# Editing a nanobody against a SleB domain-containing cell wall hydrolase

Target, a cell wall hydrolase SleB domain-containing protein from Hyphomicrobiales: MTGAYTTGNVVAASDKELWCLATAIYFEARGESYRGQVAVAQVVLNRVKDHRYPDTICGVVYQNQHRRNACQFSFACDGIPEVINDRTSWAQAQDIAAKFTNGELYLTEVADSTHYHATYVSPAWAPRMEKVTQIGLHVFYKFKRGWLFG

Starting nanobody: QVQLQESGGGLVQAGGSLRLSCAASGENFNIIVMGWFRQAPGKEREFVASIIWVRGITYDADSVKGRFAISRDNAKNTVYLQMNSLKPEDTAVYYCAAEVDDLSVGFGGLEDYWGQGTQVTVSS

Folding the sequences together gives this model.
């Protein structure tokens, strides 16, 4: 039984925005299952909808790229030229990005998660957030209600 | 880790103004929200104002609305509280607080930090 996807909201996305989303999926999640890659796409789009984060996909993916060690995605700030060497994984990342923004993919179990970490690490921040689900090697989290500033 | 350094407190006559500053420093963090709380002697700590960092959306407590204005300098990781028309009841220790994403492990997770507080005393 393959995991079910539900319909999501359509998000108007330019070619540049789709490229930014595909880039995040490719570099962050290309070693994950298809479902894991969709989950990363969903986290990015959940941040776009959240007033705490930039309101564009590229804004979220490249947040604070001008500041050393302040990027959400390590590839955006690591100073290493990003080269797409795996054309199959890249094509899949682009397909997921298009389908997700077109509302064709949504993971109910990921919900409004905005954070995640690898299963094999134990970040100090994780207990302060609400655990939502695990998909593959990633554990997903969202903000708790009633947190410091609300 | 992140450190919050407040400045700008002091003694001021009623009707006067003060500007508080709070600079966030450290590595591997993104500011989500910064703001100010205050605590007068014998009272519970209360919310004063906050700013959602990226989009600049501000919130003020009703008790200070129209008199206090929160702002930020994104380049300096610094939040400001402009306090005008000060009243004796504004006398309190003012605390800077920040909610940040800790970027050191994983896809950035939530941490909160507090400054040590700065005294504001409004004389009548």
């Amino acid at each position: 039984m393959t995991g079910a996807y539900t319909t999501g909201n359509v998000v108007a996305a330019s070619d540049k925005e789709l490229w930014c989303l595909a880039t995040a999926i490719y570099f962050e999640a290309r070693g994950e299952s298809y479902r894991g890659q969709v989950a990363v796409a969903q986290v990015v789009l959940n941040r776009v909808k959240d007033h705490r984060y930039p309101d564009t996909i590229c804004g979220v993916v490249y947040q604070n790229q001008h500041r050393r060690n302040a990027c959400q995605f390590s590839f955006a700030c690591d100073g290493i030229p990003e080269v797409i060497n795996d054309r199959t994984s890249w094509a899949q990342a682009q397909d997921i990005a298009a389908k997700f923004t077109n509302g064709e993919l949504y993971l109910t179990e990921v919900a409004d998660s905005t954070h995640y970490h690898a299963t094999y690490v134990s970040p100090a921040w994780a207990p302060r957030m609400e655990k939502v689900t695990q998909i593959g090697l990633h554990v997903f989290y969202k903000f708790k209600r009633g947190w410091l500033f609300g | 880790q992140v450190q919050l350094q407040e400045s700008g407190g002091g003694l001021v006559q009623a009707g006067g103004s003060l500007r508080l500053s709070c600079a966030a420093s450290g590595e591997n963090f993104n500011i989500i929200v910064m703001g100010w709380f205050r605590q007068a002697p014998g009272k519970e700590r209360e919310f004063v104002a906050s700013i959602i960092w990226v989009r600049g959306i501000t919130y003020d407590a009703d008790s200070v609305k129209g008199r206090f204005a929160i702002s930020r300098d994104n380049a300096k990781n610094t939040v400001y509280l402009q306090m005008n028309s000060l009243k004796p009841e504004d006398t309190a220790v003012y605390y800077c607080a920040a909610e940040v994403d800790d970027l050191s492990v994983g896809f950035g997770g939530l941490e909160d930090y507090w400054g040590q507080g700065t005294q504001v005393t409004v004389s009548s």

The site was mostly loops. The nanobody's CDR1 lay beside target Asn64 and Asn69, while CDR2 met target His51 to Asp55. The long CDR3 reached target Arg47, the strand around Tyr116, Trp125, Arg128 and the hydrophobic tail, Trp147 to Phe149. Numbering runs sequentially along each chain rather than by an antibody scheme.

All structures and effects here are predictions from models, with no experimental testing. Each variant was made from, and compared with, the best design so far, and edited residues always belong to the binder.

## Asparagine 28 to tyrosine, asparagine 30 to serine

This CDR1 variant was expected to be a stronger binder and became the best design so far. Tyr28 packed against target Asn69, which the asparagine had only grazed. Ser30 kept the hydrogen bond to target Asn64 and exchanged one to the Ala70 backbone for one to Gln63. The ring's broader surface may have helped, although neither edit was tested alone.

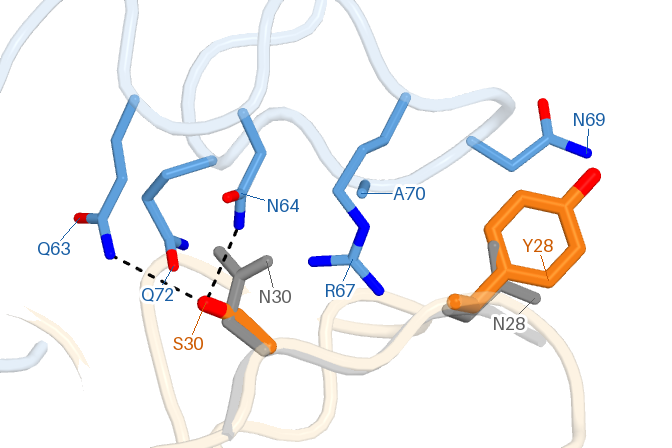
Asparagine 28 to tyrosine and asparagine 30 to serine near target Gln63, Asn64 and Asn69, with old side chains gray, new ones orange and target residues blue. Each close-up shows one of several predicted models, with close polar atoms joined by dashes; the text follows the consensus of the predictions, so the two can differ.

## Glycine 108 to methionine, leucine 110 to lysine

These CDR3 edits were predicted to be severely damaging. Met108 added packing on target Arg47, Gln72 and Phe73, and Lys110 added Trp147 to the leucine's partners, Met129 and Phe143. However, binder Val105 lost its backbone hydrogen bond to target Trp125. Bulk at 108 may have distorted the loop, or the charge may have suited its hydrophobic surroundings poorly.

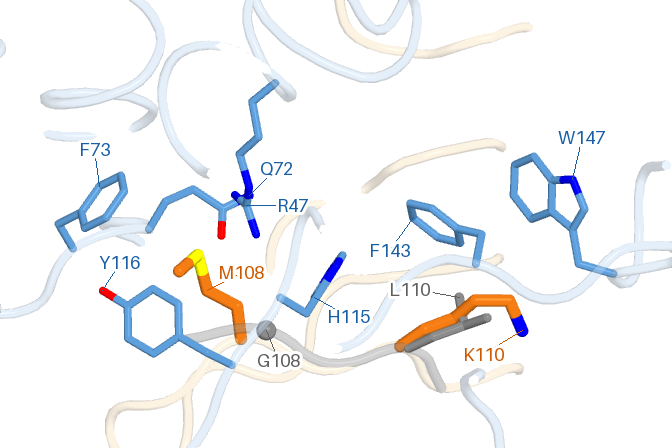
Glycine 108 to methionine and leucine 110 to lysine, with target Arg47, Gln72, Phe73, Phe143 and Trp147.

## Arginine 55 to isoleucine, phenylalanine 107 to asparagine

A much weaker binder was expected. In CDR2, Arg55 had hydrogen-bonded to the target backbone at Val48, Asp50 and Tyr53, which an isoleucine side chain cannot do. In CDR3, Phe107 had nestled among target Val43, Arg47, Gln72, Phe73 and Tyr116. Asparagine made new hydrogen bonds but packed only on Tyr116, probably leaving this pocket underfilled.

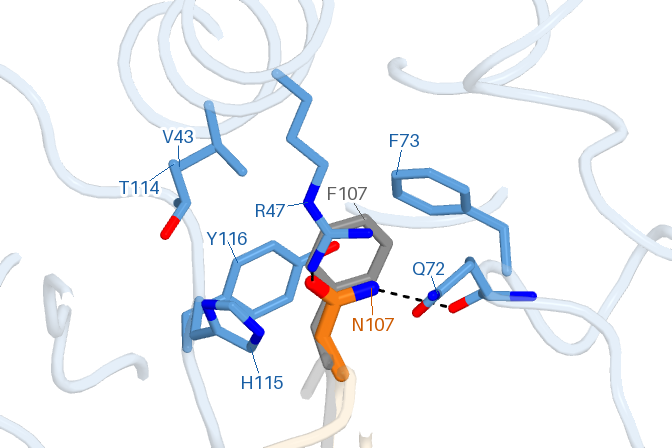
Phenylalanine 107 to asparagine among target Val43, Arg47, Gln72, Phe73 and Tyr116.

## Tyrosine 28 to arginine, leucine 103 to proline

The prediction for this pair was heavy damage. Arg28 still rested on target Asn69. In CDR3, Pro103 retained the leucine's contacts with target Ala70 and Gln72 but lost Cys71. Proline also restricts the backbone, which may have mattered more than that small loss.

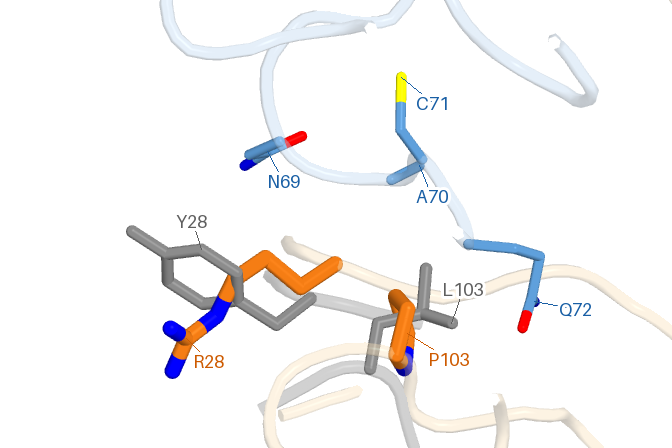
Tyrosine 28 to arginine and leucine 103 to proline beside target Asn69, Ala70, Cys71 and Gln72.

## Valine 33 to isoleucine, glutamate 99 to aspartate

Both edits together were predicted to be tolerated, but brought no gain and were not kept. Ile33 in CDR1 packed on target Trp147 and Phe149 as valine had. The shorter Asp99 in CDR3 stayed against the tail but lost a hydrogen bond to the target's Leu148 backbone, suggesting that this bond was dispensable.

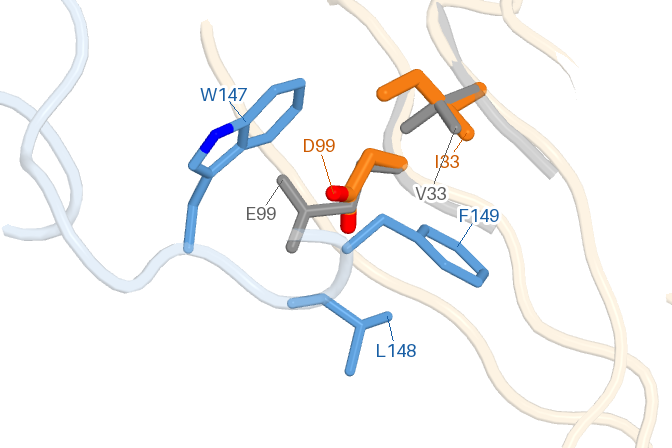
Valine 33 to isoleucine and glutamate 99 to aspartate against target Trp147, Leu148 and Phe149.

## Phenylalanine 29 to leucine, leucine 110 to asparagine

This variant was expected to be a far weaker binder. CDR1 position 29 made little contact with either side chain. Asn110 still touched target Phe143 but lost Met129, and nearby binder residues lost contacts with target Trp125. A small polar group was plausibly a poor cover for this hydrophobic patch.

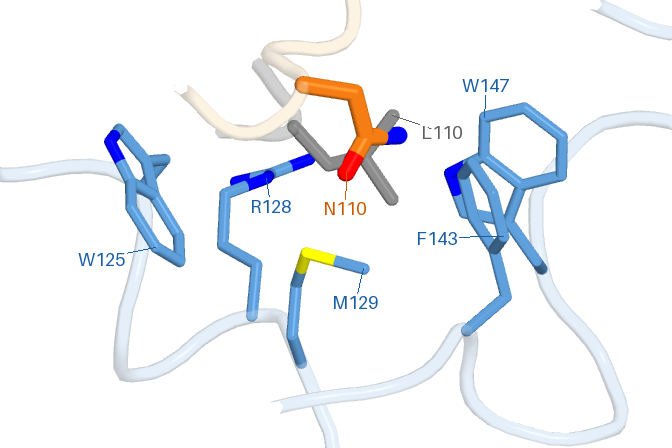
Leucine 110 to asparagine near target Trp125, Met129 and Phe143.

## Valine 33 to aspartate, tyrosine 59 to leucine

The pair was predicted to be neutral and was set aside. Asp33 lost target Trp147 but remained on Phe149, while neither tyrosine nor leucine at 59, in CDR2, touched the target consistently. Position 33 apparently did not need to be hydrophobic.

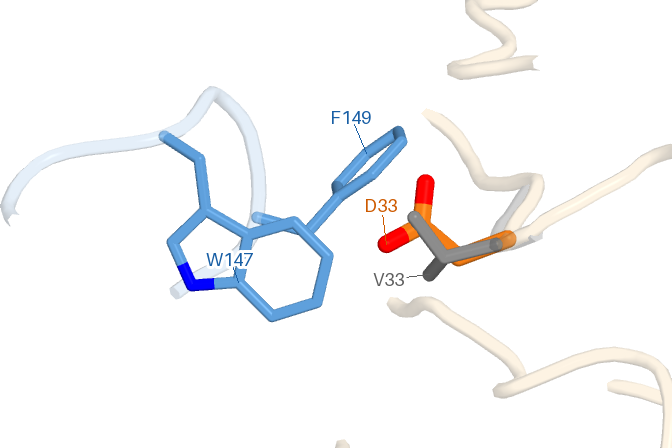
Valine 33 to aspartate beside target Trp147 and Phe149.

## Valine 33 to phenylalanine, valine 105 to isoleucine

A weaker binder was expected here. Ile105 in CDR3 preserved valine's packing on target Val121 and Pro123. Phe33 lost target Trp147, but so had the tolerated aspartate. Binder Ala97 and Trp114 also lost contact with the target's tail, so crowding by the ring is a possible explanation.

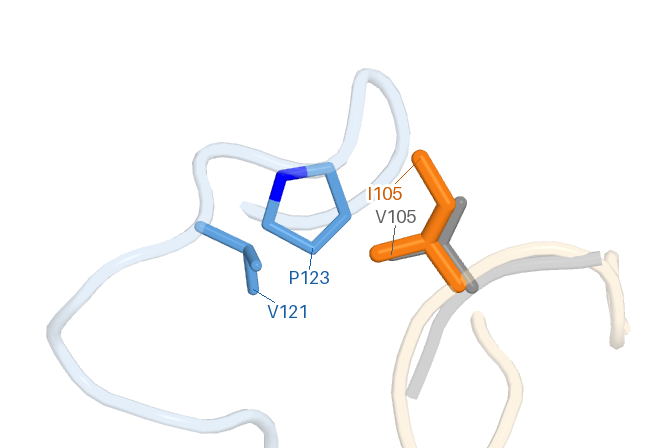
Valine 105 to isoleucine against target Val121 and Pro123.

## Isoleucine 32 to aspartate, glycine 108 to phenylalanine

These edits were predicted to be highly damaging, and the complex could not be modelled reliably. In CDR1, Ile32 had packed on target Arg52 and Phe143, while Gly108 had skimmed target Arg47, Gln72, His115 and Trp125. Lost hydrophobic packing and a ring in a narrow space were both plausible causes.

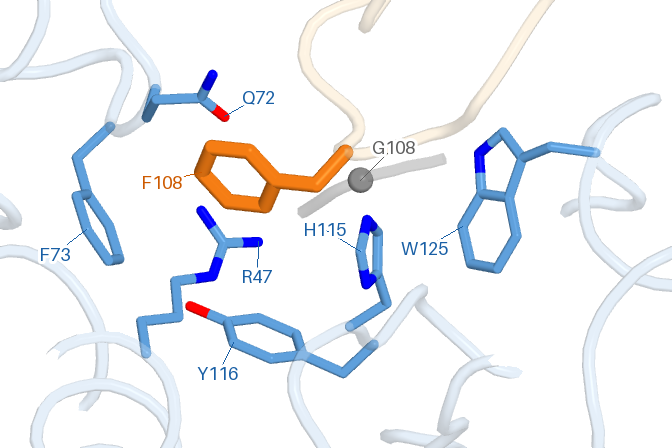
Glycine 108 to phenylalanine among target Arg47, Gln72, His115 and Trp125.

## Arginine 55 to aspartate, phenylalanine 107 to lysine

The variant was expected to be a drastically weaker binder, with no dependable placement on the target. Aspartate could not replace the binder arginine as a donor to backbone carbonyls. Lysine would bring a positive charge beside target Arg47, where the aromatic ring had packed.

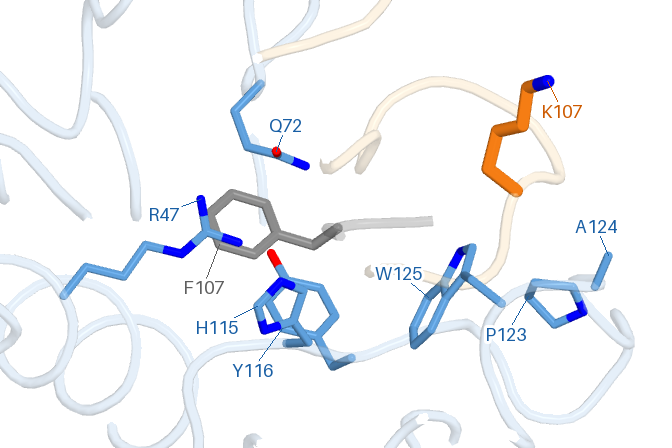
Phenylalanine 107 to lysine, with the variant laid onto the earlier design's pose, near target Arg47, Gln72 and Tyr116.

## Tyrosine 28 to asparagine, aspartate 101 to glutamate

This combination was predicted to be very damaging. Asn28 gave up the packing on target Asn69. In CDR3, Glu101 kept hydrogen bonds to target Tyr53 and His115 and added Gln72 and a salt bridge to Arg47. Elsewhere, contacts with target Trp125, Phe143 and Trp147 were lost, so the longer acid may have nudged the interface out of fit.

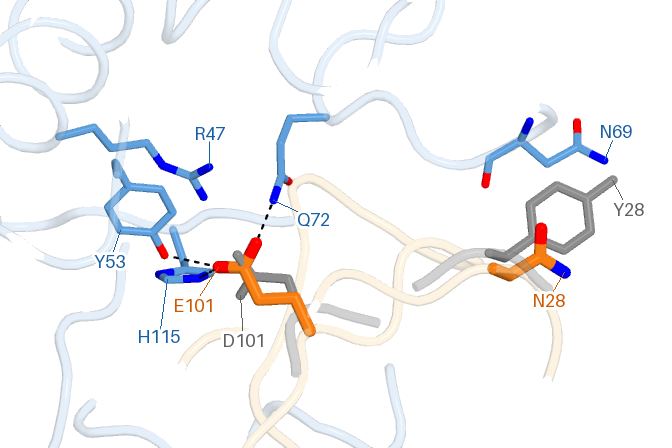
Tyrosine 28 to asparagine and aspartate 101 to glutamate, with target Arg47, Tyr53, Asn69, Gln72 and His115.

## Glycine 35 to methionine, glycine 109 to histidine

Severe damage was predicted, and the binding geometry was left uncertain. Gly35 in CDR1 had lightly touched target Phe149, and Gly109 in CDR3 had brushed target His115, Trp125 and Met129. Either glycine may have occupied a place too tight for a large side chain.

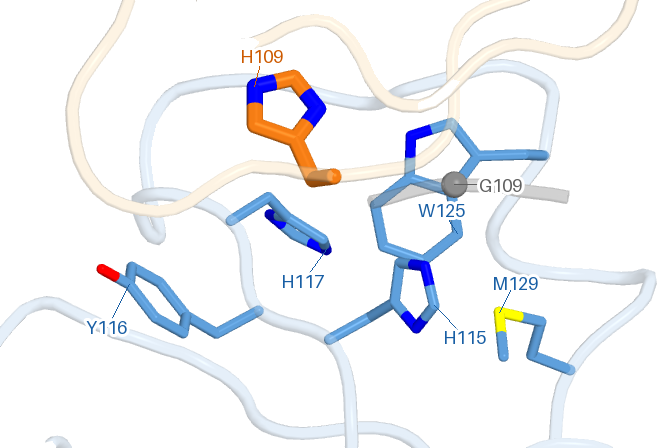
Glycine 109 to histidine near target His115, Trp125 and Met129.

## Serine 30 to glycine, leucine 110 to valine

This variant was expected to be a weaker binder. Gly30 could not make the serine's hydrogen bonds to target Gln63 and Asn64. Val110 kept target Met129 and Phe143 and added Trp147, so the contacts pointed more toward the missing hydroxyl, without isolating it.

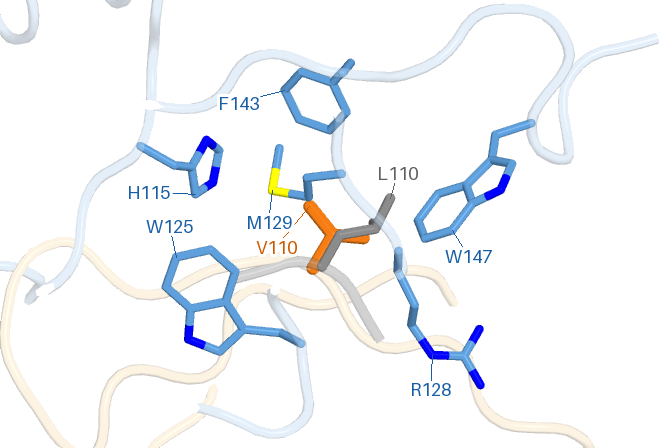
Leucine 110 to valine beside target Met129, Phe143 and Trp147.

## Phenylalanine 29 to histidine, glycine 108 to lysine

A far weaker binder was expected, and no trustworthy complex emerged. Phe29 had only skirted target Arg67, Asn69 and Ala70, though it may have supported CDR1 from within. Lysine, like methionine and phenylalanine before it, probably demanded too much room at 108.

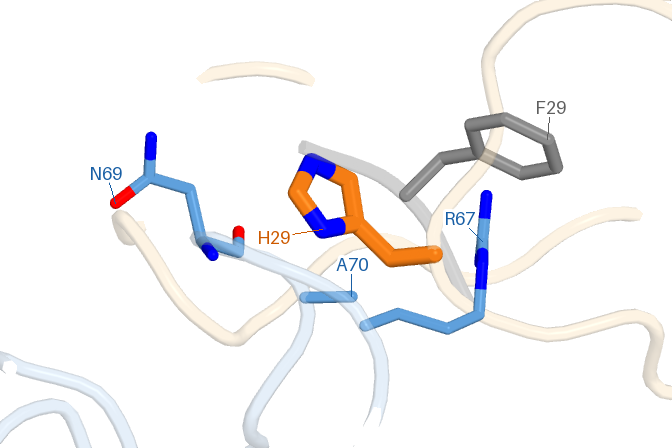
Phenylalanine 29 to histidine near target Arg67, Asn69 and Ala70.

## Glutamate 99 to phenylalanine, leucine 110 to tyrosine

These CDR3 edits were predicted to be advantageous and were carried into a new best design so far. Phe99 packed only on target Leu148, giving up the glutamate's other tail contacts. Tyr110 left target Phe143 but spanned Arg128, Met129, Trp147 and Leu148. Target Phe149 lost binder Phe37 and gained Tyr59. The rings may have suited the hydrophobic tail better, though their contributions could not be separated.

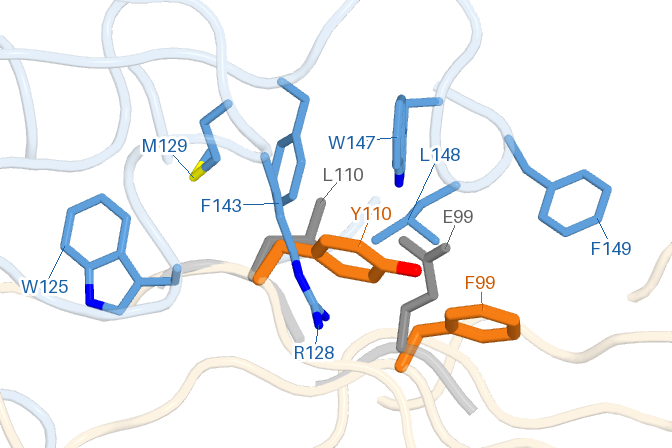
Glutamate 99 to phenylalanine and leucine 110 to tyrosine, with target Arg128, Met129, Trp147, Leu148 and Phe149.

## Tyrosine 59 to tryptophan, aspartate 112 to asparagine

The pair was predicted to be strongly damaging. Trp59 packed on target Phe149 as tyrosine had. In CDR3, the neutral Asn112 lost the aspartate's salt bridge to target Arg128 and found no lasting replacement. Charge loss was the likelier cause, although binder Tyr110 also slipped off target Leu148.

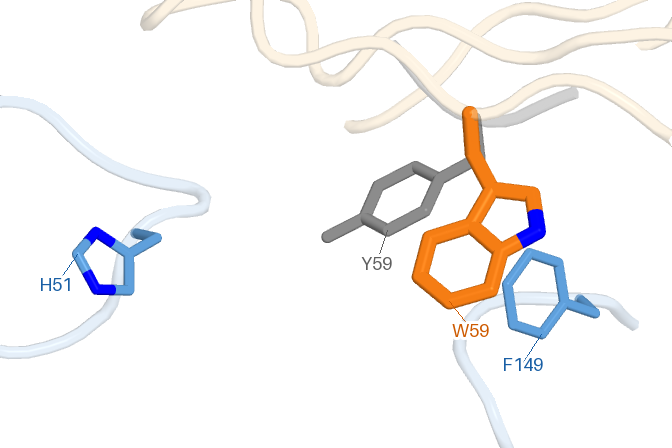
Tyrosine 59 to tryptophan near target His51 and Phe149.

## Glycine 109 to glutamine, tyrosine 110 to serine

This variant was expected to be a much weaker binder. The nanobody shifted on the target, with Gln109 packing on target His117. Ser110 hydrogen-bonded to target His115 and Trp125 but abandoned the tyrosine's whole patch. Added bulk at 109 and lost bulk at 110 could each have driven the move.

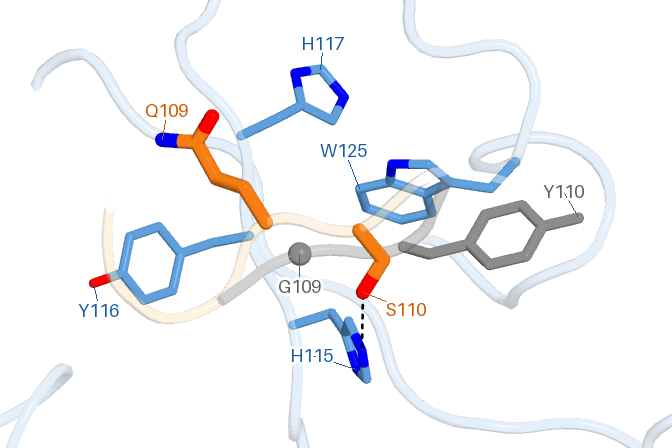
Glycine 109 to glutamine and tyrosine 110 to serine, with the old binder laid onto the new pose, near target His115, His117 and Trp125.

## Tyrosine 28 to tryptophan, phenylalanine 107 to leucine

The predicted damage was large. Trp28 packed on target Arg67, forfeiting the tyrosine's packing and hydrogen bonds with Asn69. Leu107 kept most of the pocket contacts but no longer reached target Val43, and binder Asp101 lost a salt bridge to target Arg47. Hydrophobicity without the matching shape seemed insufficient.

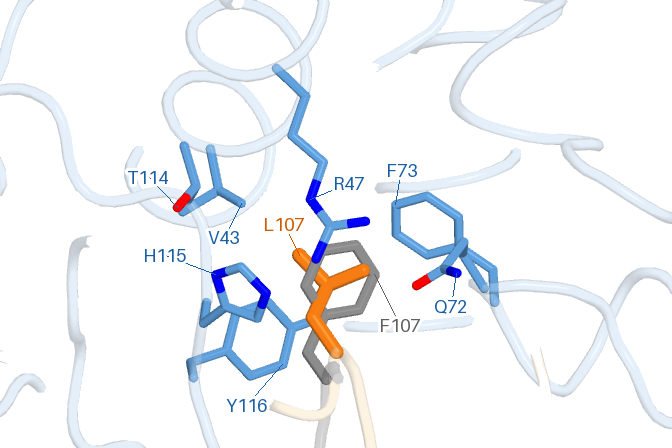
Phenylalanine 107 to leucine among target Val43, Arg47, Gln72, Phe73 and Tyr116.

## The final design and the target's preferences

The best design overall carried asparagine 28 to tyrosine, asparagine 30 to serine, glutamate 99 to phenylalanine and leucine 110 to tyrosine. Its interface was modelled with confidence, and it was expected to be a stronger binder than the starting nanobody.

Final nanobody: QVQLQESGGGLVQAGGSLRLSCAASGEYFSIIVMGWFRQAPGKEREFVASIIWVRGITYDADSVKGRFAISRDNAKNTVYLQMNSLKPEDTAVYYCAAFVDDLSVGFGGYEDYWGQGTQVTVSS

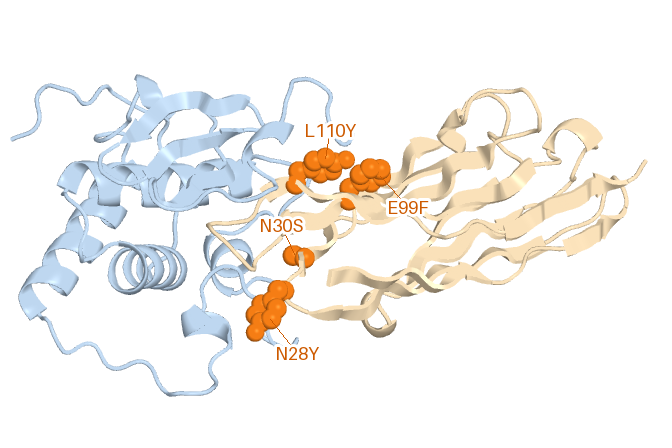
The whole final complex, with the target pale blue, the binder pale orange and side chains that differ from the start as orange spheres.

Because edits came in pairs, preferences at single positions remain inferences. In CDR3, the predictions favored phenylalanine at 107 for the pocket around target Val43 and Phe73, and aromatic rings at 99 and 110 against the tail. They also favored aspartates at 101 and 112, facing target Arg47 and Arg128. In the other loops, they favored Tyr28 on target Asn69, Ser30 bonding to target Gln63 and Asn64, and Arg55 donating hydrogen bonds to the target backbone. Position 33 accepted small or medium side chains of quite different polarity.

The predictions argued against enlarging binder glycines 35, 108 and 109, replacing Phe29, putting charge at 32 or proline at 103, and using small polar residues at 107 or 110. They favored preserving the fit of CDR3 over simply adding contacts.